Target, an acyl carrier protein from Hyellaceae: MVSETVGNIVSNCLDIEPEHVTPTANLANDLGMDSLSWQELLITLEERFAIQISDEIAGTLVTVQELIERVVLIIQAKNKQSLQLQL

Starting design, a 64-residue minibinder: SLRELIKSVKALRDNMKEMSKEEVREAIRERREEVEEYVEESPRAAAVLFEELERIERVANRRQ

A model of the two together, with the target as the first chain:
């Protein structure tokens, strides 16, 4: 599942226990995300899901749930775009 | 890879207290050369990496 994969990537980038990566957790304030870890997270997500997350979009994401929801939306938009090209 | 470069800079930041000033400066120089390779394809990540390496250098220079 996308949510489980994103949560594991977050826990690995921050070197924290997976149980701390809850949907309402604030990435910076609760989990200690800094600029380097943030860049690592974005690059890892883009590679894992073959997506691009713009800097503008990335700057709007505060919680783990917001991150997951945005990744899902980007994946869905990519899949819908691919389906339309096939038709 | 850029991800591995980021991990190596994080490791340097976390372990620099156990390194001599000369070792830290050499590690910084090596990483700066690597970051240059990503400036065009990943300018924001490169900027963040350069800023962190500058910070590490300032800390190392204050040490006795």
């Amino acid at each position: 599942m996308v949510s489980e994969t994103v949560g594991n990537i977050v826990s690995n980038c921050l070197d924290i226990e997976p149980e701390h990566v809850t949907p309402t957790a604030n990435l910076a304030n609760d989990l200690g995300m800094d600029s380097l870890s943030w860049q690592e997270l974005l690059i890892t997500l883009e590679e894992r899901f073959a997506i691009q997350i713009s800097d503008e979009i990335a700057g709007t994401l505060v919680t783990v749930q917001e991150l997951i929801e945005r990744v899902v939306l980007i994946i869905q938009a990519k899949n819908k775009q691919s389906l339309q090209l096939q038709l | 890879s850029l991800r591995e470069l980021i991990k190596s800079v994080k490791a340097l930041r976390d372990n620099m207290k156990e390194m001599s000033k000369e070792e830290v400066r050499e590690a910084i120089r090596e990483r700066r050369e690597e970051v240059e390779e990503y400036v065009e394809e990943s300018p924001r990540a490169a900027a963040v990496l350069f800023e962190e390496l500058e910070r590490i250098e300032r800390v190392a220079n204050r040490r006795q």

The site is mostly helical. On the target, hydrophobic Leu36 and Ile43 lie among polar Ser35, Ser37, Gln39 and Thr44 and acidic Asp34, Glu40, Glu47 and Asp55, with Cys13 nearby. The binder meets this surface with helices 1 and 3, and all mutations are on the binder. Every structure and change in binding described here is predicted, not measured.

## Mutant 1

Predicted result for Lys7Arg: a neutral change. In helix 1, lysine rests against target Glu40, and arginine keeps that contact while adding a salt bridge. The extra pairing brings no clear gain, so the starting design stays.

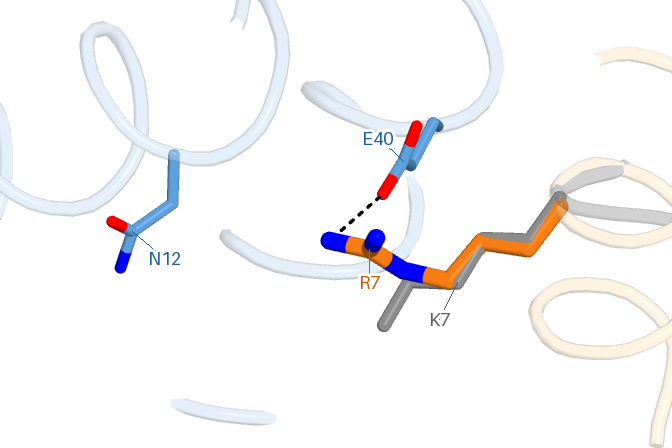
Lys7Arg near target Asn12 and Glu40, with the old side chain gray, the new one orange and target residues blue. Dashes in these pictures mark polar contacts in a single prediction; some don't hold up in repeat predictions, and the text doesn't count them.

## Mutant 2

The Leu2Arg, Lys7His, Ala45Lys, Val48Asp mutant is predicted to be a far weaker binder than the best design so far. No reliable pose emerges. Leu2 originally touches target Ile43, and Val48 target Ser35, Leu36 and Gln39, so charging these nonpolar contacts may be the cost.

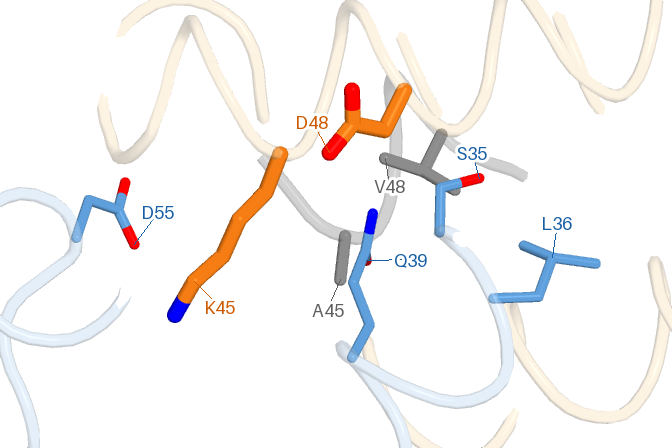
Val48Asp and Ala45Lys with target Ser35, Leu36, Gln39 and Asp55.

## Mutant 3

Ile6Leu with Arg44Tyr appears detrimental to modelled binding. Position 6 trades target Leu36 for Ile43, while uncharged tyrosine in helix 3 touches target Asp55 without arginine's salt bridge. Binder Lys10 also loses its hydrogen bond to target Ser37. Either mutation could be responsible.

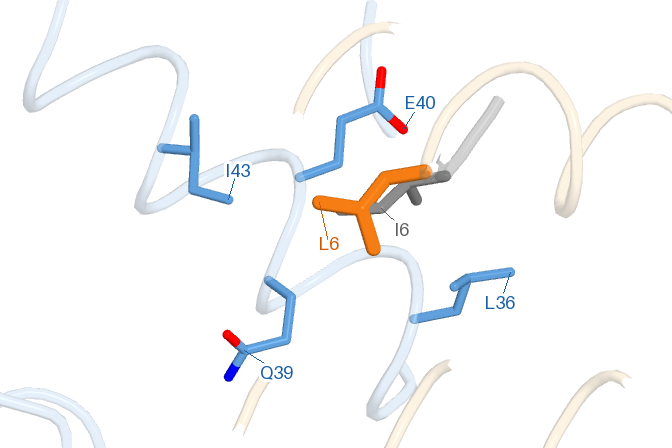
Ile6Leu with target Leu36, Gln39, Glu40 and Ile43.

## Mutant 4

One would expect the Lys10Gln, Arg13Tyr, Ala45Gly, Glu52Trp mutant to bind far more weakly than the best design so far. Its placement is uncertain, but it removes the positive charges through which Lys10 and Arg13 pair with target Glu40 and Asp34.

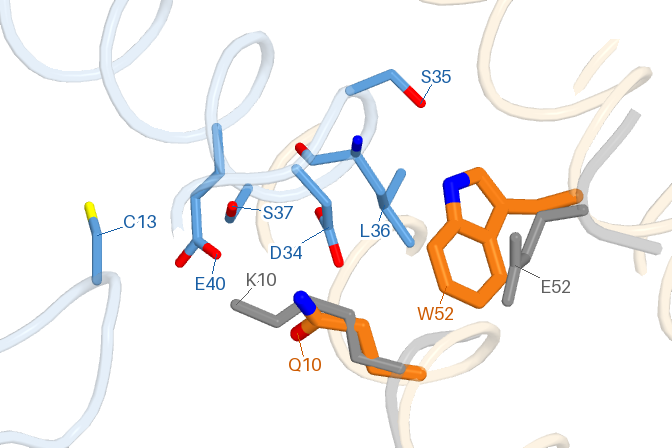
Lys10Gln and Glu52Trp with target residues including Cys13, Leu36, Ser37 and Glu40.

## Mutant 5

Val48Leu and Glu52Arg on the binder: predicted binding sharply down against the best design so far. Val48 sits against target Leu36, which Glu52 only grazes. Larger side chains may crowd this spot, though there is no trustworthy pose to confirm it.

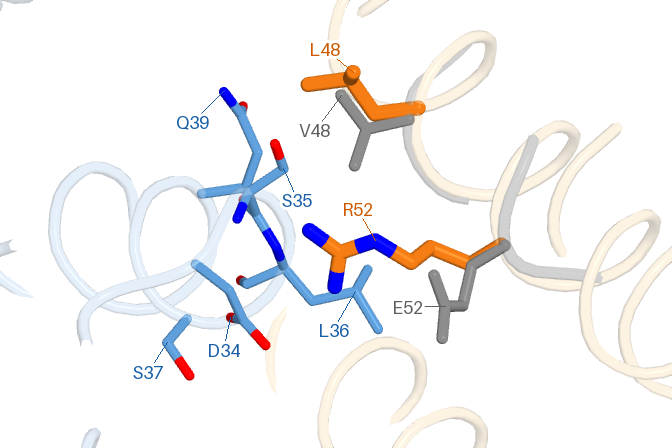
Val48Leu and Glu52Arg, overlaid on the earlier pose, near target Ser35, Leu36 and Gln39.

## Mutant 6

Predicted result for Arg13Leu with Leu49Asp: a large setback. The complex is poorly defined. Leucine cannot keep the salt bridge to target Asp34, and aspartate puts a charge where Leu49 meets target Leu36, so both plausibly hurt.

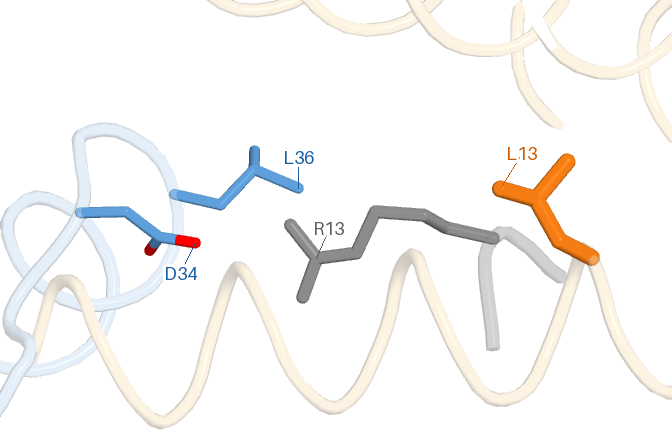
Arg13Leu, overlaid on the earlier pose, with target Asp34 and Leu36.

## Mutant 7

The Lys10Val, Glu52Phe mutant is computed to bind far more weakly than the best design so far, and has no dependable pose. Lys10 hydrogen-bonds to target Ser37 and the Cys13 backbone and pairs with Glu40. Short, nonpolar valine cannot do this, although the bulky phenylalanine may also contribute.

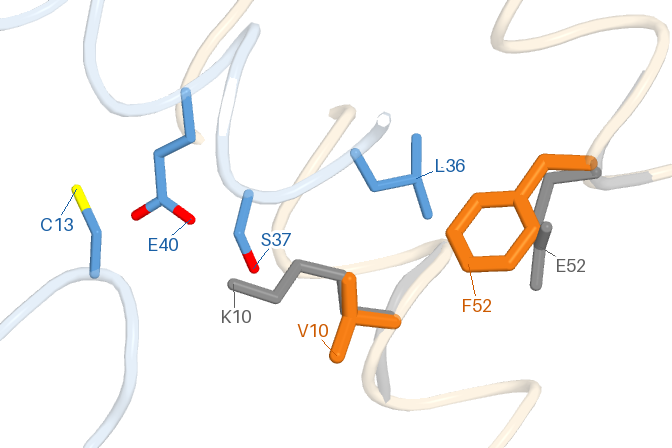
Lys10Val and Glu52Phe, overlaid on the earlier pose, with target Cys13, Leu36, Ser37 and Glu40.

## Mutant 8

Together, Lys10Trp, Arg44His, Val48Asn and Glu52Tyr appear highly detrimental to predicted binding. The new contacts are unresolved. Likely costs include the salt bridges to target Glu40 and Asp55 and valine's nonpolar contact with target Leu36.

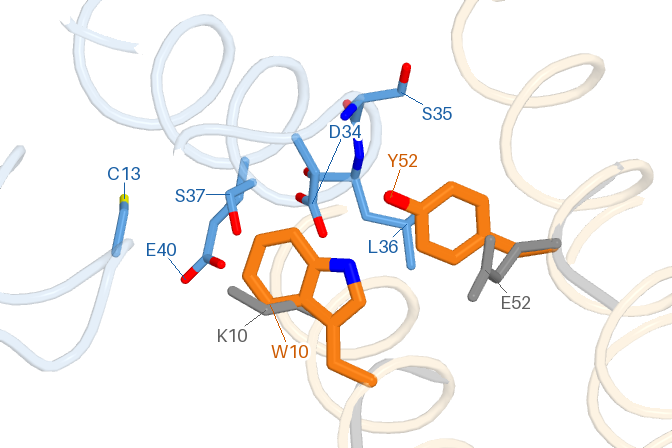
Lys10Trp and Glu52Tyr, overlaid on the earlier pose, near target Cys13, Leu36, Ser37 and Glu40.

## Mutant 9

One would expect Ile6Arg with Val9Asn to bind much more weakly than the best design so far. Both original helix 1 residues lie against target Leu36, which charged or polar replacements probably cover poorly. No convincing pose results.

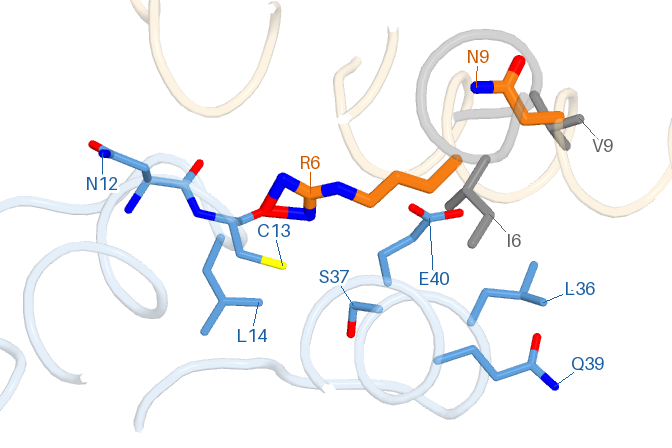
Ile6Arg and Val9Asn with target residues including Leu36, Gln39 and Glu40.

## Mutant 10

Lys10Ile and Arg13Lys on the binder: computed binding far below the best design so far, with an uncertain pose. Position 13 stays positive, which points toward the loss of Lys10's polar contacts, but the shorter lysine may also miss target Asp34.

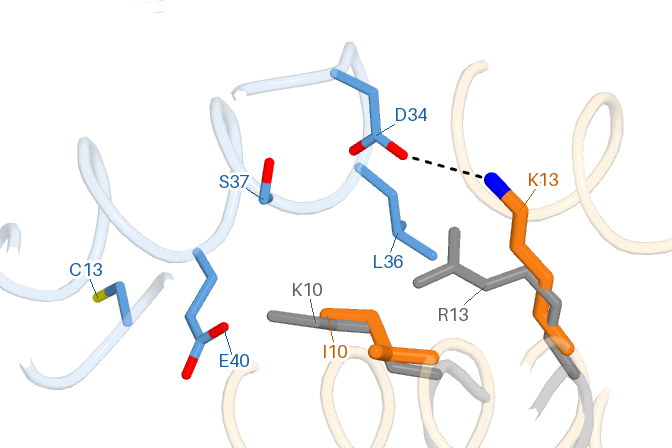
Lys10Ile and Arg13Lys with target Cys13, Asp34, Leu36, Ser37 and Glu40.

## Mutant 11

Predicted result for Arg13Met with Leu49Phe: a large setback. Methionine offers target Asp34 no charge, and phenylalanine may fit target Leu36 less well than leucine does. Without a reliable pose, both explanations are tentative.

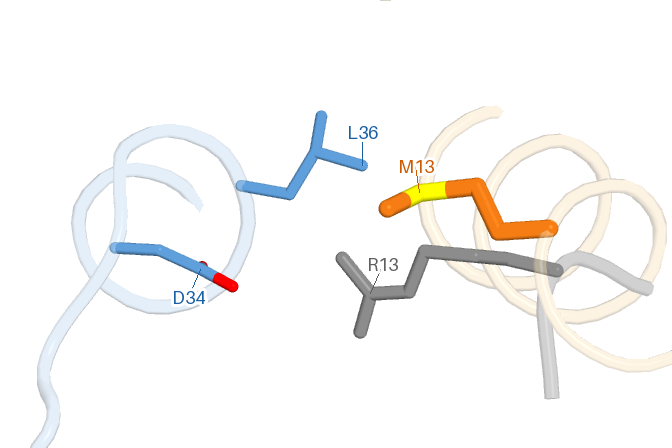
Arg13Met with target Asp34 and Leu36.

## Mutant 12

The Arg3Leu mutant is predicted to be a stronger binder than the best design so far. Arginine, early in helix 1, touches target Thr44 and forms a salt bridge with Glu47. Leucine settles against target Glu40 and Ile43 instead, suggesting that nonpolar packing is worth more here than the charge pair. Arg3Leu is carried forward.

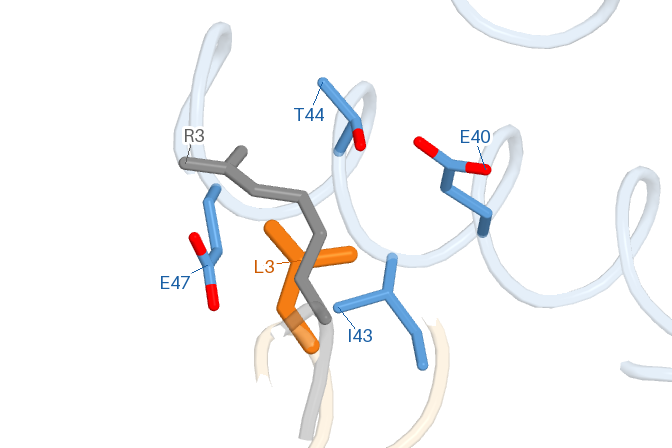
Arg3Leu with target Glu40, Ile43, Thr44 and Glu47.

## Mutant 13

Lys7Arg with Val48Ser appears beneficial to modelled binding. Arginine turns a simple contact with target Glu40 into a salt bridge. Serine still touches target Ser35 and Leu36 and adds a hydrogen bond to Ser35, while binder Ala45 takes over the contact with target Gln39. Lys7Arg alone was neutral, but in a different background, so the credit remains unassigned. Both are kept.

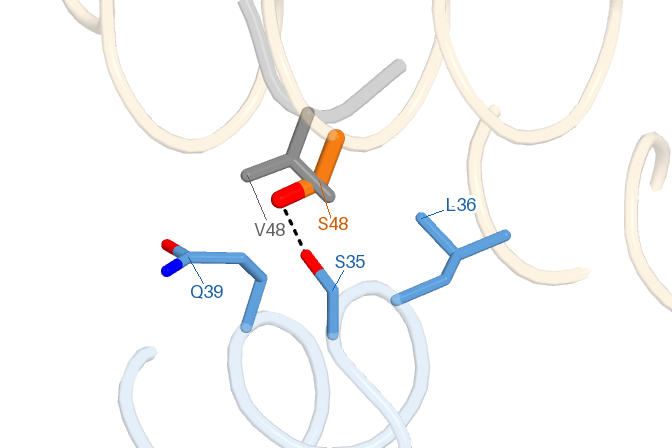
Val48Ser with target Ser35, Leu36 and Gln39.

## Mutant 14

One would expect Ile6Val with Ile28Val to bind more weakly than the best design so far. The smaller Val6 keeps target Leu36 and Glu40 but loses Gln39, and binder Ser48 slips off target Leu36. Position 28, in helix 2, has no lasting target contact either way, though it could affect the fold.

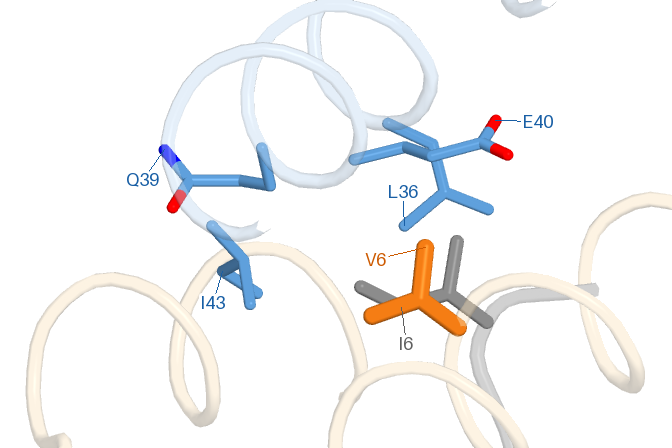
Ile6Val with target Leu36, Gln39, Glu40 and Ile43.

## Mutant 15

Asp14Arg, Arg44Thr, Ser48Val and Glu51Asp on the binder: predicted binding up against the best design so far. Arg44 by now only touches target Asp55, and threonine adds a hydrogen bond to it. The restored Val48 gives up the hydrogen bond to target Ser35 and reclaims target Gln39 from binder Ala45.

Neither Arg14 nor Asp51 holds a target contact, though Arg14 may suit the acidic surface from a distance. No single cause is isolated, and all four mutations are carried forward.

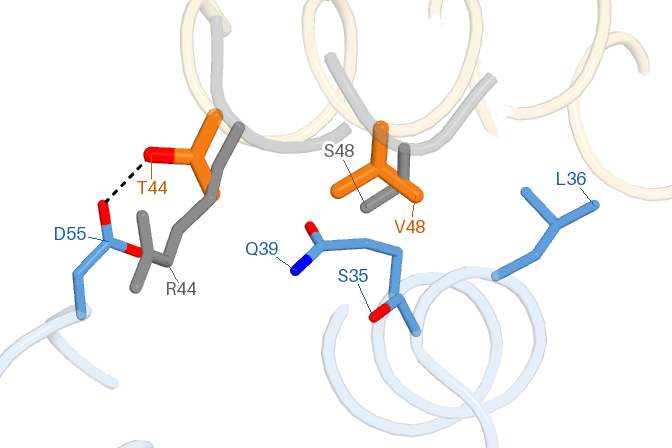
Ser48Val and Arg44Thr with target Ser35, Leu36, Gln39 and Asp55.

## Mutant 16

Predicted result for Lys10Ala: a setback. Alanine loses the hydrogen bonds to target Cys13 and Ser37 and the salt bridge to Glu40, and only brushes Leu36. Binder Val9 and Leu49 also lose target Leu36, suggesting that the lysine helps seat its neighbours.

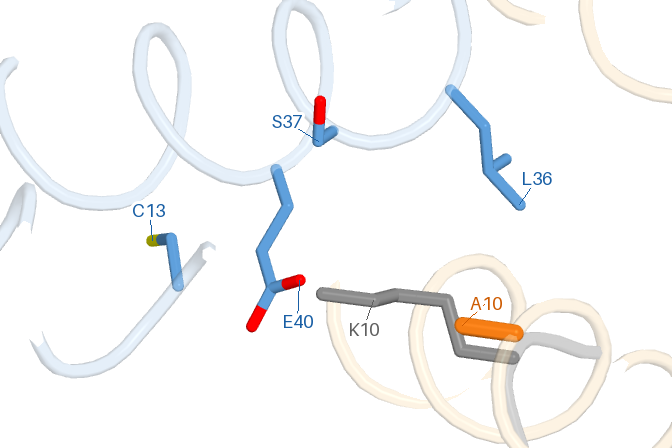
Lys10Ala with target Cys13, Leu36, Ser37 and Glu40.

## Mutant 17

The Leu2Ser, Leu3Met, Arg13Phe, Leu49Ser mutant is modelled as a far weaker binder than the best design so far, and cannot be placed reliably. The serines probably give up hydrophobic contact with target Ile43 and Leu36, and phenylalanine cannot form a salt bridge with target Asp34.

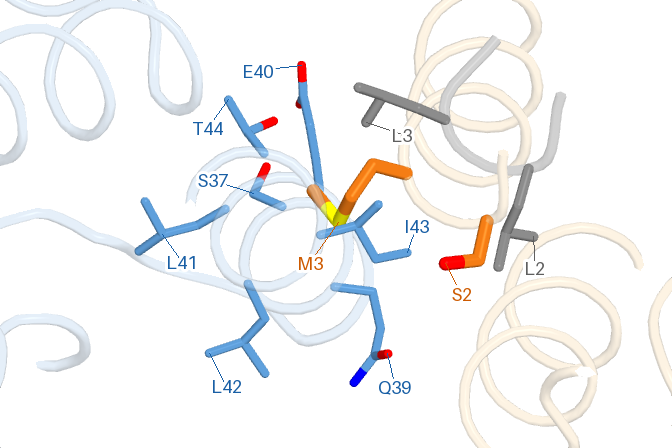
Leu3Met and Leu2Ser, overlaid on the earlier pose, near target Gln39, Glu40, Ile43 and Thr44.

## Mutant 18

Leu3Glu appears highly detrimental to predicted binding. Leucine's packing against target Glu40 and Ile43 gives way to a hydrogen bond with Thr44, and the new carboxylate lies close to target Glu40 and Glu47. Repulsion and lost packing likely outweigh that bond.

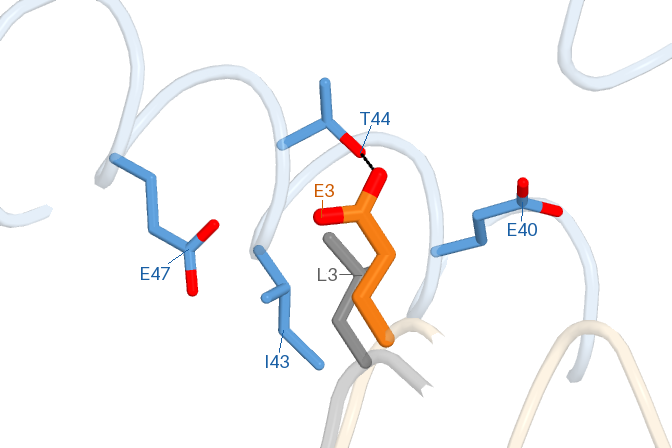
Leu3Glu with target Glu40, Ile43, Thr44 and Glu47.

## Mutant 19

One would expect Glu18Arg with Glu26Asp to bind about as tightly as the best design so far. These positions, in helices 1 and 2, make no persistent target contact before or after, which fits the outcome. Neither mutation is kept.

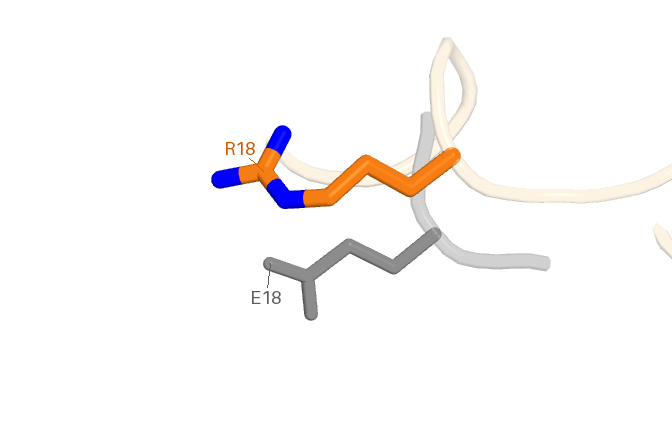
Glu18Arg, with no target residue close enough to draw.

## The resulting design

The best design overall is mutant 15: SLLELIRSVKALRRNMKEMSKEEVREAIRERREEVEEYVEESPTAAAVLFDELERIERVANRRQ

It carries Arg3Leu, Lys7Arg, Asp14Arg, Arg44Thr and Glu51Asp. Its predicted binding is far better than the starting design's, and its interface is modelled with confidence.

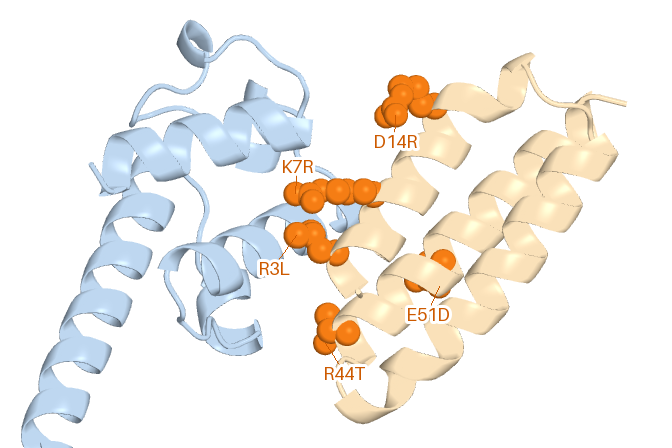
The whole final complex, with the target pale blue, the binder pale orange and side chains that differ from the start as orange spheres.

## What this target wants

The predictions favor aliphatic side chains over the target's hydrophobic residues: binder Leu2 and Leu3 on Ile43, and binder Ile6, Val9, Val48 and Leu49 around Leu36. Position 48 seems to suit a small residue, since serine and valine each appear in an improved design.

Around that patch, they favor partners for the target's acids. Binder Lys10, whose value a single mutation supports, links target Cys13, Ser37 and Glu40. Binder Arg7 and Arg13 pair with target Glu40 and Asp34, and binder Thr44 hydrogen-bonds to target Asp55.

They argue most directly against glutamate at binder position 3 and against trimming Lys10. Combined mutants also caution against replacing Ile6 or Arg13 and against putting charge on the hydrophobic contacts. A salt bridge is not automatically a gain, as leucine is predicted to outperform a paired arginine at position 3.